# An antibody Fv against a DUF7718 domain

The site on this DUF7718 domain-containing protein, from a Chloroflexota bacterium, posed a problem of mixed chemistry. A strand carried arginines and glutamates among its hydrophobic side chains, and nearby helical residues were also part greasy, part charged. A binder had to cover the nonpolar surface while accommodating both signs of charge.

Target sequence: MRHVEFRRLLEDNIALRVEFDSERGRIIHFVAQLECQFDDDETWIAVVRYDTAHGYAHRDTMHPHQREEKTRMTMQDYNEAFTMAVNDIVGRRREYYRRYETWLKK

Starting Fv: VH: EVQLQQSGADLVKPGASVKLSCTASGFTDNDYFMHWVKQRPEQGLEWIGRIYIGSGRTKYDPKFQGKATITTDTSSNTAYLQLSSLTSEDTAVYYCASLGELPVPGFAYWGQGTSVTVSS VL: DIQMTQSPASLSASVGETVTITCRASGNIINDLAWYQQKQGKSPQLLVYSTDNLADGVPSRFSGSGSGTQYSLKINSLQPEDFGSYYCQHGDIQRYTFGGGTKLEIK

Predicted complex (target, then binder):
């Protein structure tokens, strides 16, 4: 069993947190989470999270004033799901940032 | 492949300032960080601070607030470290460094280092 | 503010020996620790990230371990190219802190 865990800045106010366990090259659990800082606050806020906590891969969309929205991923292979999750977070990080920022002002 | 090329060695007098450069190649856009690290003779590594090239925003270790200023010129893919009010404590090799590709964290790319000698 | 205490400060060993270098954090760092090798006159090179993951091209005789506040780098069957200085490093995306270093010398 191999465990990987780290946080990495994507931009000065946007970070990726990754956590996964693997066995013989196959991911058995993962978390990929987008975290953001808004305004001059040094608090890191979870904005989007992909994880396998319920026995399947899904995305949680965080909302400052409403319950989080949970979306099941269609792929069943956790290696593919993890790769897609990281690519989505990296590629859409600014979209997710701006969307959450807009929600904060409502 | 990312490569970091630093400016040459510098001999400077106490009280002066020096500006070191680090030119990056192999990045496809301005979406990366440049870090600066100090190494005094026969001593360890100290993180000075970082700049996000895309915005120019900086973060410094409190120990280097007021001593170090990190800037960038995006047209030449060059980051700079300026050190002010030099003393013998500033004699060191200074490295620029950048993070590896995802998902690998940590400083995977390093410049060759720039030696700064402050002599009275 | 997390401080990293690395030990020993220097270590003498022969080719073929197994050595262990330790790094202690002043607070819990949740496995967010890297190791670097620096050969004389050269820039540091990343060896290990996230406690126990080898960077590309790093030989399998290197291994990292630890959790909480205590971490180790183990080098099995030392080779001539392994002599040099080793640094642990904690980075919480806001600040990076290096250990004091361990100089590994040939006996």
């Amino acid at each position: 069993m191999r465990h990987v865990e780290f946080r990495r800045l994507l931009e000065d106010n946007i970070a990726l947190r990754v956590e996964f366990d693997s066995e013989r090259g196959r991911i058995i659990h993962f978390v990929a989470q987008l975290e953001c800082q808004f305004d001059d606050d040094e608090t890191w806020i979870a904005v989007v999270r992909y994880d396998t906590a319920h026995g399947y891969a899904h995305r949680d969309t965080m909302h400052p004033h409403q319950r989080e929205e949970k979306t099941r991923m269609t792929m069943q292979d956790y290696n593919e799901a993890f790769t897609m999750a990281v690519n989505d977070i990296v590629g859409r990080r600014r979209e997710y940032y701006r969307r959450y920022e807009t929600w904060l002002k409502k | 492949e990312v490569q970091l090329q630093q400016s040459g060695a510098d001999l400077v007098k106490p009280g002066a300032s020096v500006k070191l450069s680090c030119t990056a190649s192999g990045f496809t856009d301005n979406d990366y960080f440049m870090h600066w690290v100090k190494q005094r003779p026969e001593q360890g590594l100290e993180w000075i601070g970082r700049i996000y090239i895309g915005s120019g925003r900086t973060k410094y270790d409190p120990k280097f607030q007021g001593k170090a200023t990190i800037t960038t010129d995006t047209s030449s893919n060059t980051a700079y470290l300026q050190l002010s009010s030099l003393t013998s404590e500033d004699t060191a090799v200074y490295y620029c460094a950048s993070l590896g590709e995802l998902p690998v964290p940590g400083f995977a790319y390093w410049g060759q280092g720039t030696s700064v000698t402050v002599s009275s | 503010d997390i401080q990293m205490t690395q030990s020993p400060a220097s270590l003498s060993a022969s080719v073929g020996e197994t050595v262990t270098i330790t790094c202690r954090a002043s607070g819990n760092i949740i496995n967010d620790l890297a190791w670097y090798q620096q050969k004389q006159g050269k820039s540091p090179q990343l060896l290990v990230y996230s406690t126990d993951n080898l960077a590309d091209g790093v030989p399998s005789r290197f291994s990292g371990s630890g959790s909480g506040t205590q971490y180790s780098l183990k080098i099995n069957s030392l080779q001539p190219e392994d002599f040099g200085s080793y640094y642990c490093q904690h980075g919480d995306i806001q600040r990076y802190t290096f250990g004091g270093g361990t100089k590994l010398e040939i006996k």

All structures and outcomes here were computed rather than measured, and real binding may differ. H: and L: mark the binder's heavy and light chains, and unprefixed residues belong to the target. Numbering is sequential along each chain, not by an antibody scheme.

## Along the target strand

Round 1 tried H:R50->K in CDR-H2, where the arginine lay against L9. The variant ranked lower than the start. It could not be placed reliably, suggesting that positive charge alone did not substitute for the broad guanidinium group.

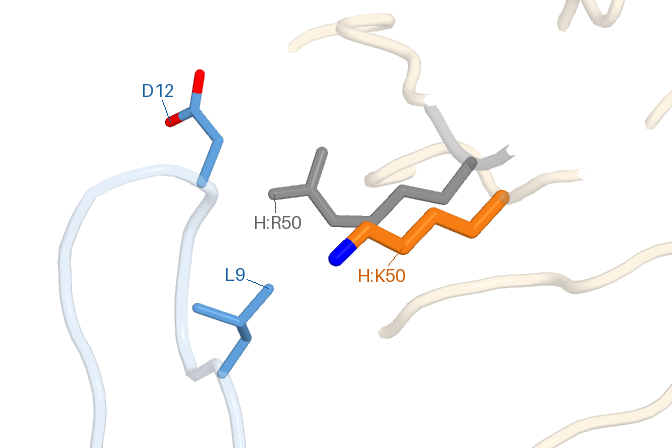
H:R50->K near L9 and D12, with the old side chain gray, the new one orange and target residues blue. Throughout, dashed lines are the polar contacts of just the one model drawn; some don't hold up in repeat predictions, and the text doesn't count them.

Round 2 made H:L102->T in CDR-H3, replacing a leucine that touched R8, L10 and V90. Predicted affinity was lower. No dependable pose emerged, perhaps because the shorter, polar threonine covered this largely hydrophobic patch poorly.

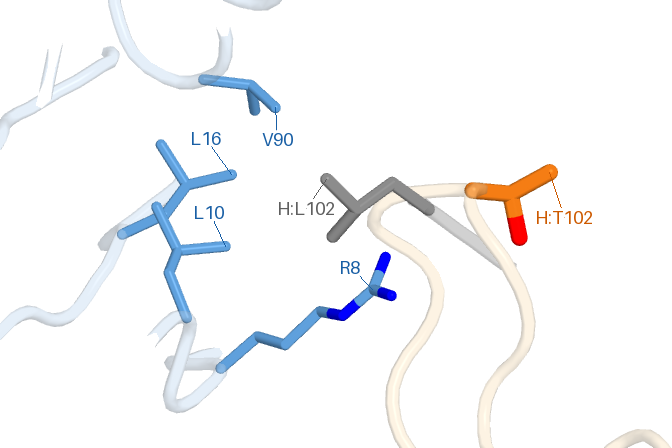
H:L102->T with target R8, L10, L16 and V90.

In round 3, L:I30->V shortened a CDR-L1 residue that only grazed E5. The replacement was predicted to be tolerated, without gain, and was not kept. Valine grazed E5 too, so the missing carbon apparently mattered little.

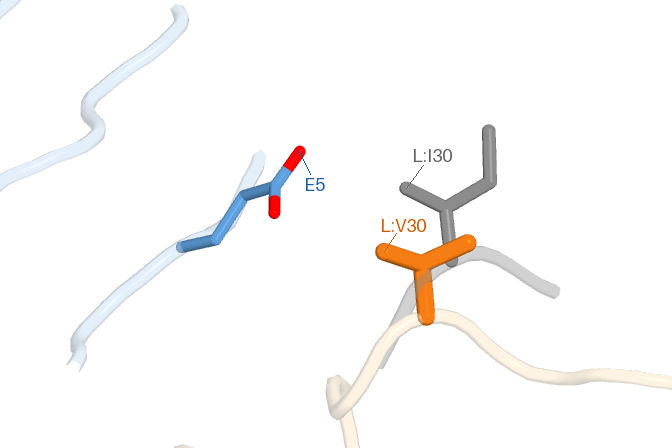
L:I30->V beside target E5.

Round 4 combined H:D31->Q, H:S55->W and L:I93->M. The aspartate had formed a salt bridge with R93 near the like-charged E11, the serine had no stable partner, and the isoleucine rested on R7, R8, L9 and W44. The result was a predicted loss. The pose became uncertain, and lost charge, added bulk or altered packing could each have contributed.

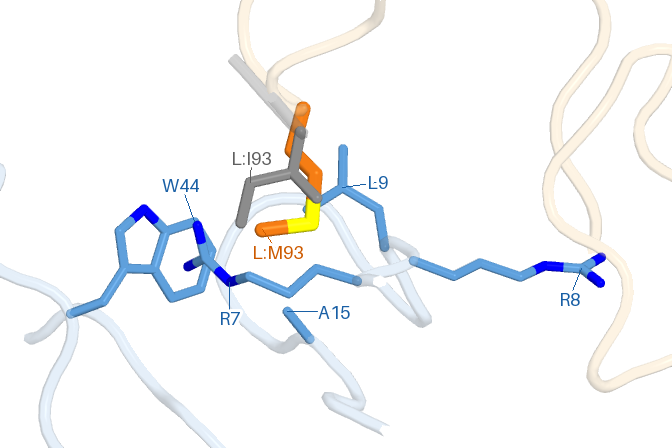
L:I93->M with target R7, R8, L9, A15 and W44.

Round 5 introduced L:Y49->R at a framework position that just brushed R2. The modelled interface deteriorated, with no reliable placement. So faint a contact did not explain this, though repulsion between the arginines was possible.

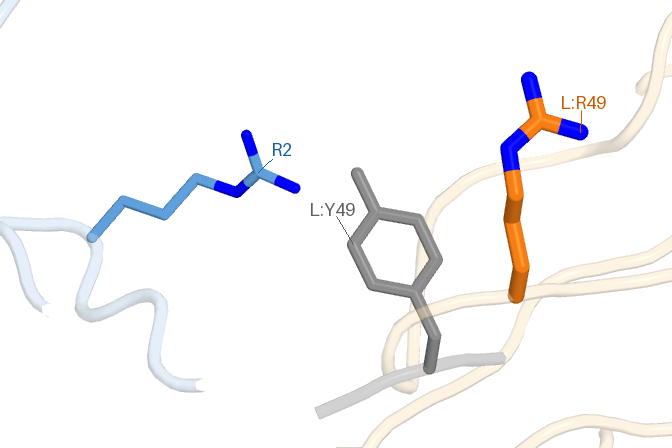
L:Y49->R beside target R2.

## CDR-H1 and the acidic end of the strand

Round 6 applied H:F33->D to a ring lying across L9, L10, E11 and D12. This was predicted to be damaging. No convincing pose remained, plausibly because aspartate removed the ring's packing and brought negative charge toward two acids.

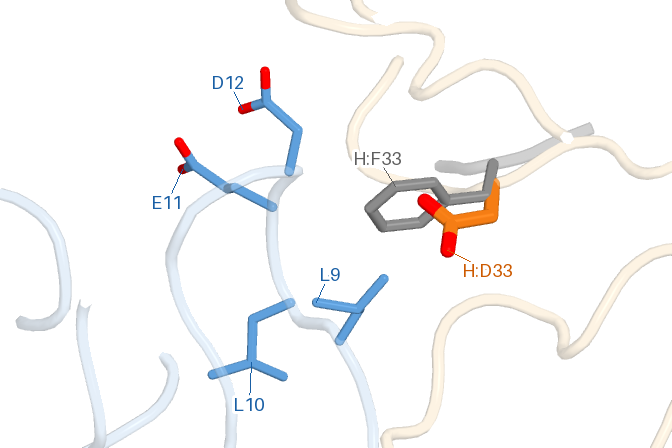
H:F33->D, laid onto the earlier design's pose, with target L9, L10, E11 and D12.

Round 7 joined H:D31->E, H:R50->Y and L:S50->G. The original residues had, respectively, paired with R93, leaned on L9 and hydrogen-bonded to the E5 backbone. The combination ranked lower. With three contacts altered and no trustworthy structure, the cause stayed unassigned.

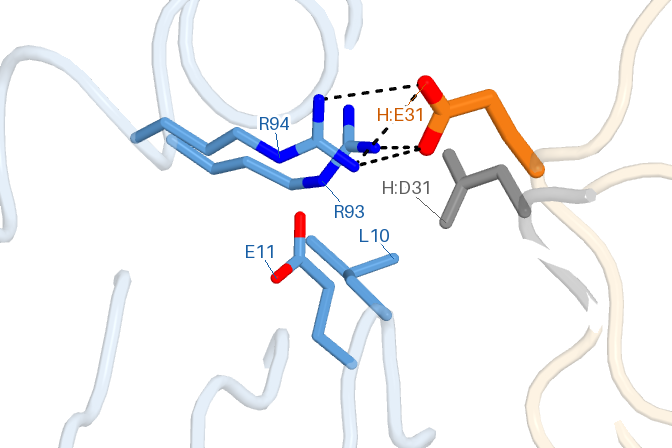
H:D31->E with target L10, E11, R93 and R94.

Round 8 tested H:D31->K alone, reversing the charge next to E11 and R93. A predicted loss followed, and the pose was unresolved. Pairing with R93 probably mattered more than relieving repulsion from E11. The starting Fv remained the best design so far.

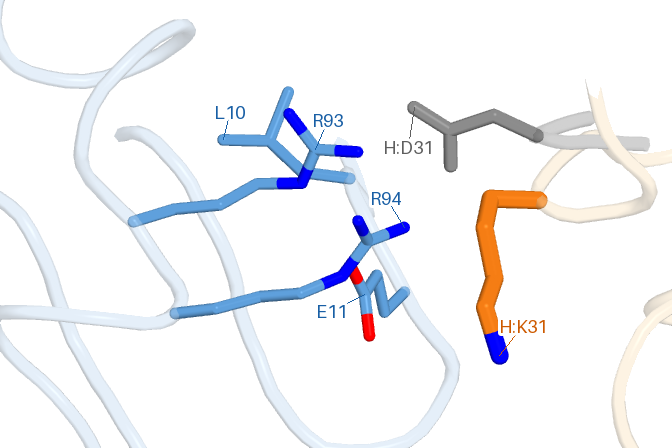
H:D31->K with target L10, E11, R93 and R94.

## Ring side chains of the heavy-chain loops

Round 9 made H:P103->Y in CDR-H3, where proline touched F6. The predicted gain was large, and this became the best design so far. Tyrosine kept F6 and reached F82, probably bridging strand and helix with its larger ring. Elsewhere, H:S55 gained a hydrogen bond to D12, L:I30 settled against E5, and a backbone bond to R8 passed from H:V104 to H:L102. H:L102 lost its packing against R8, and L:S50 its bond to E5.

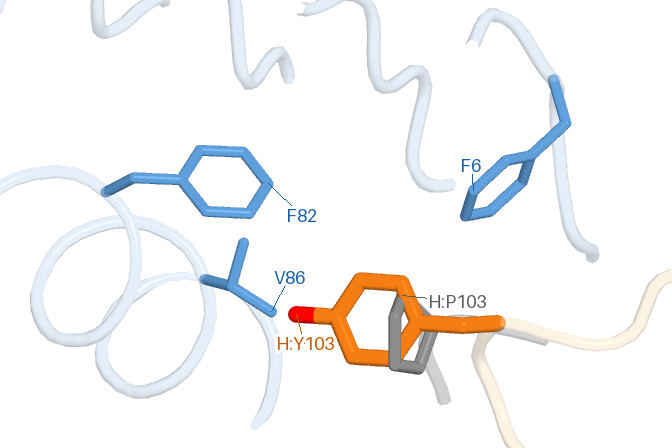
H:P103->Y with target F6, F82 and V86.

On that background, round 10 tried H:F33->K at the ring covering L9 through D12. Predicted affinity was far lower, and no pose was credible. Since both charges had fared badly here, the loss of aromatic packing seemed the likely common cause.

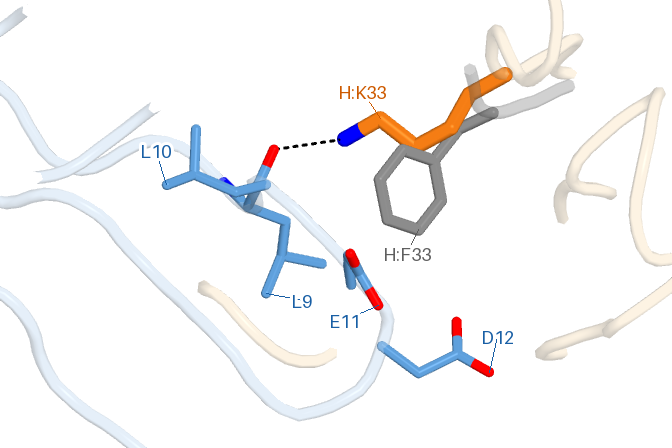
H:F33->K with target L9, L10, E11 and D12.

In round 11, H:Y52->F removed the hydroxyl from a CDR-H2 ring touching E11 and D12. The ranking was essentially unchanged, so tyrosine stayed. Phenylalanine retained E11 while H:D31 gained a salt bridge with R94, suggesting that the hydroxyl was dispensable.

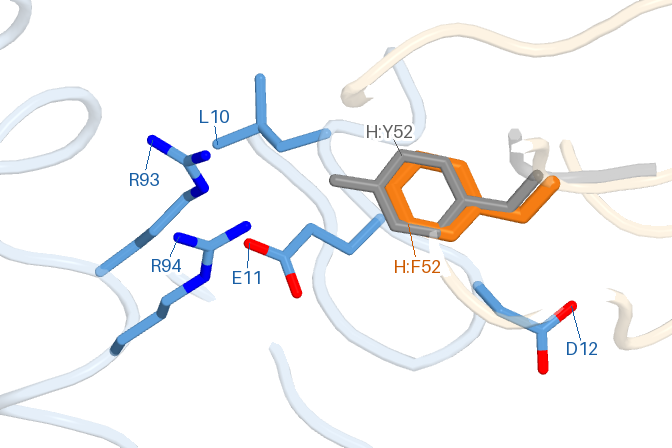
H:Y52->F with target L10, E11, D12, R93 and R94.

Round 12 combined H:Y52->K, H:R57->K and H:L99->P. The tyrosine had contacted E11 and D12, the arginine had paired with D12, and the leucine had lain against R8. The modelled interface deteriorated sharply, leaving no dependable pose. Losing the ring or constraining CDR-H3 with proline were possible causes, neither tested alone.

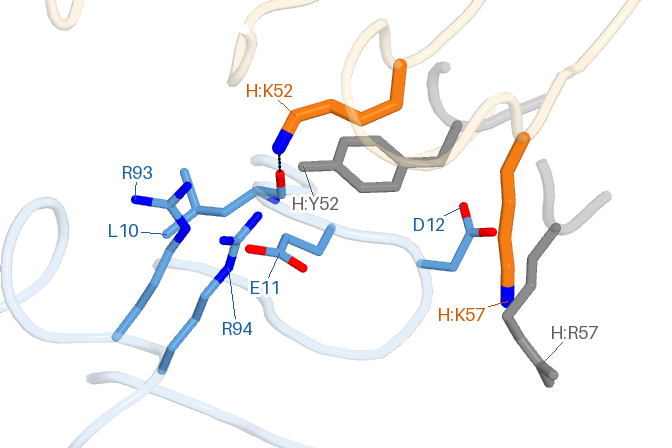
H:Y52->K and H:R57->K with target L10, E11, D12, R93 and R94.

## The light-chain rim and neighbouring heavy-chain loops

Round 13 made L:I30->R, where isoleucine now rested against E5. The variant ranked far higher and was carried forward. Arginine preserved that contact and added a salt bridge to E5, a likely advantage over isoleucine and valine. H:Y103 also exchanged F6 for V86, while L:D32 came against F6.

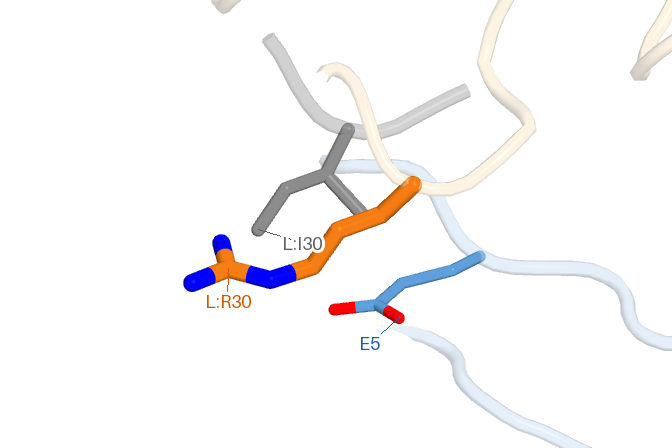
L:I30->R beside target E5.

Round 14 brought together H:Y52->W, H:G100->A and L:S50->L. The tyrosine had touched E11 and D12, the glycine had made a backbone hydrogen bond to R8, and the serine sat against V4. The predicted loss was large. Tryptophan added L10, and leucine added F6 and a backbone bond to R2, but alanine held no lasting contact. H:E101 and H:L102 also lost their backbone bonds to R8, and H:L99 its packing there. That disruption probably outweighed new packing elsewhere in CDR-H3, although no single replacement could be blamed.

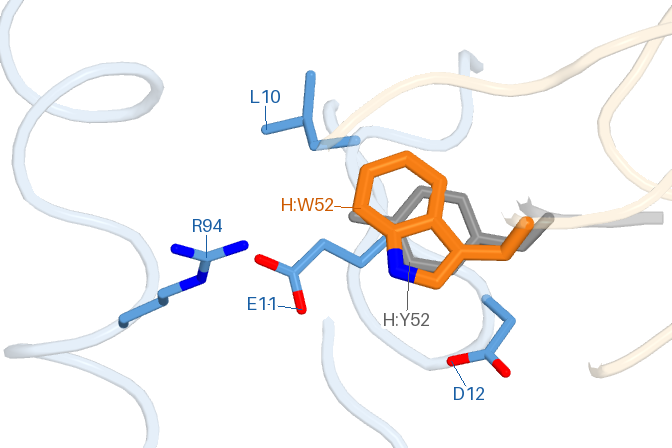
H:Y52->W with target L10, E11, D12 and R94.

Round 15 combined H:Y103->F, L:N31->T and L:N53->T. The tyrosine had contacted F82 and V86, L:N31 had touched target histidine H3 and bonded to its backbone, and L:N53 had skimmed R2 and V4. The set was predicted to be advantageous and became the best design so far. Phenylalanine met F6, V18, F82 and V86, L:T31 preserved its predecessor's contacts, and L:T53 hydrogen-bonded to R2. Better burial of a nonpolar ring and the new bond may both have helped.

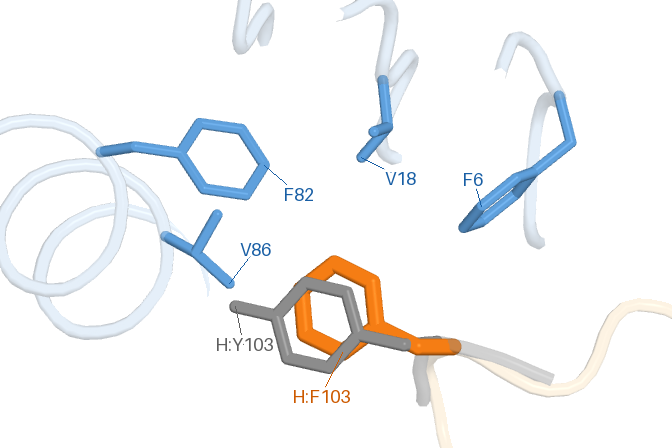
H:Y103->F with target F6, V18, F82 and V86.

Round 16 tried H:R57->K, H:P105->Q and L:Q94->D. The arginine had paired with D12, the proline lay on F6, and the glutamine lightly touched Q37 and W44. Predicted affinity was about level, and none was kept. Lysine touched D12 without the salt bridge, H:Q105 retained F6, and L:D94 grazed W44. The preserved packing may have sufficed, or opposing effects may have cancelled.

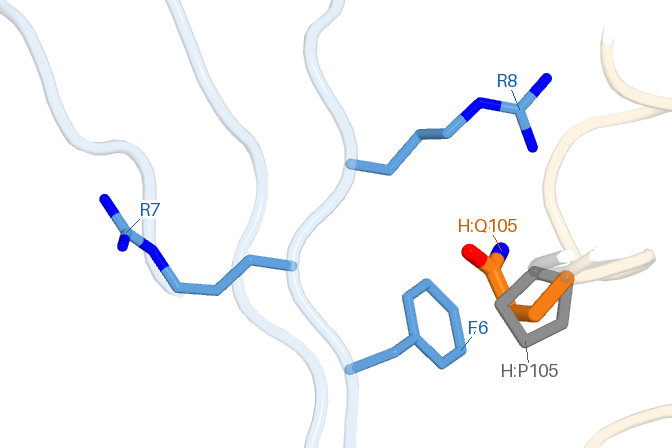
H:P105->Q with target F6, R7 and R8.

## The whole interface

The best design overall came from round 15 and carried H:P103->F, L:I30->R, L:N31->T and L:N53->T. It ranked far higher than the start, with a confidently predicted interface.

Final Fv: VH: EVQLQQSGADLVKPGASVKLSCTASGFTDNDYFMHWVKQRPEQGLEWIGRIYIGSGRTKYDPKFQGKATITTDTSSNTAYLQLSSLTSEDTAVYYCASLGELFVPGFAYWGQGTSVTVSS VL: DIQMTQSPASLSASVGETVTITCRASGNIRTDLAWYQQKQGKSPQLLVYSTDTLADGVPSRFSGSGSGTQYSLKINSLQPEDFGSYYCQHGDIQRYTFGGGTKLEIK

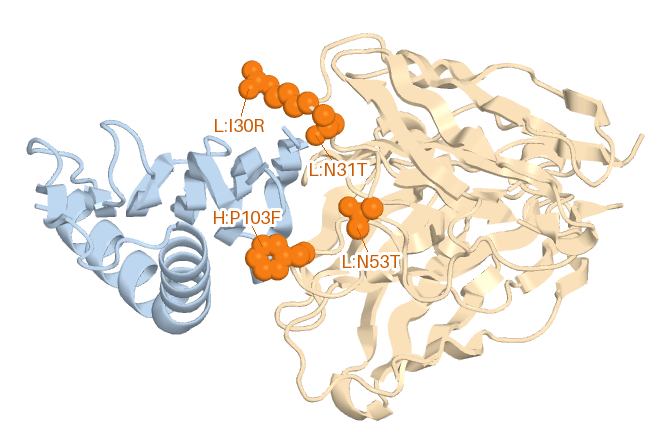
The final complex, with the target pale blue, the binder pale orange and side chains that differ from the start as orange spheres.

The predictions favored an aromatic ring at H:103, reaching the hydrophobic patch of F6, V18, F82 and V86. They also favored arginine at L:30 beside E5, although the final model showed packing there without the salt bridge. The backbone of H:G100 through H:L102 held R8, and L:I93 covered R7 through L9 and W44. Polar residues lined the rim: L:T31 bonded to target H3, L:D52 and L:T53 engaged R2, and L:D92 paired with R7.

The models further preferred keeping a ring at H:33, leucine at H:102, arginine at H:50 and aspartate at H:31 facing R93 and R94, while H:52 accepted tyrosine or phenylalanine. They argued against either charge at H:33, lysine at H:31 or H:50, threonine at H:102 and arginine at L:49. Less directly, they cautioned against adding bulk at the cost of the backbone hydrogen bonds between CDR-H3 and R8.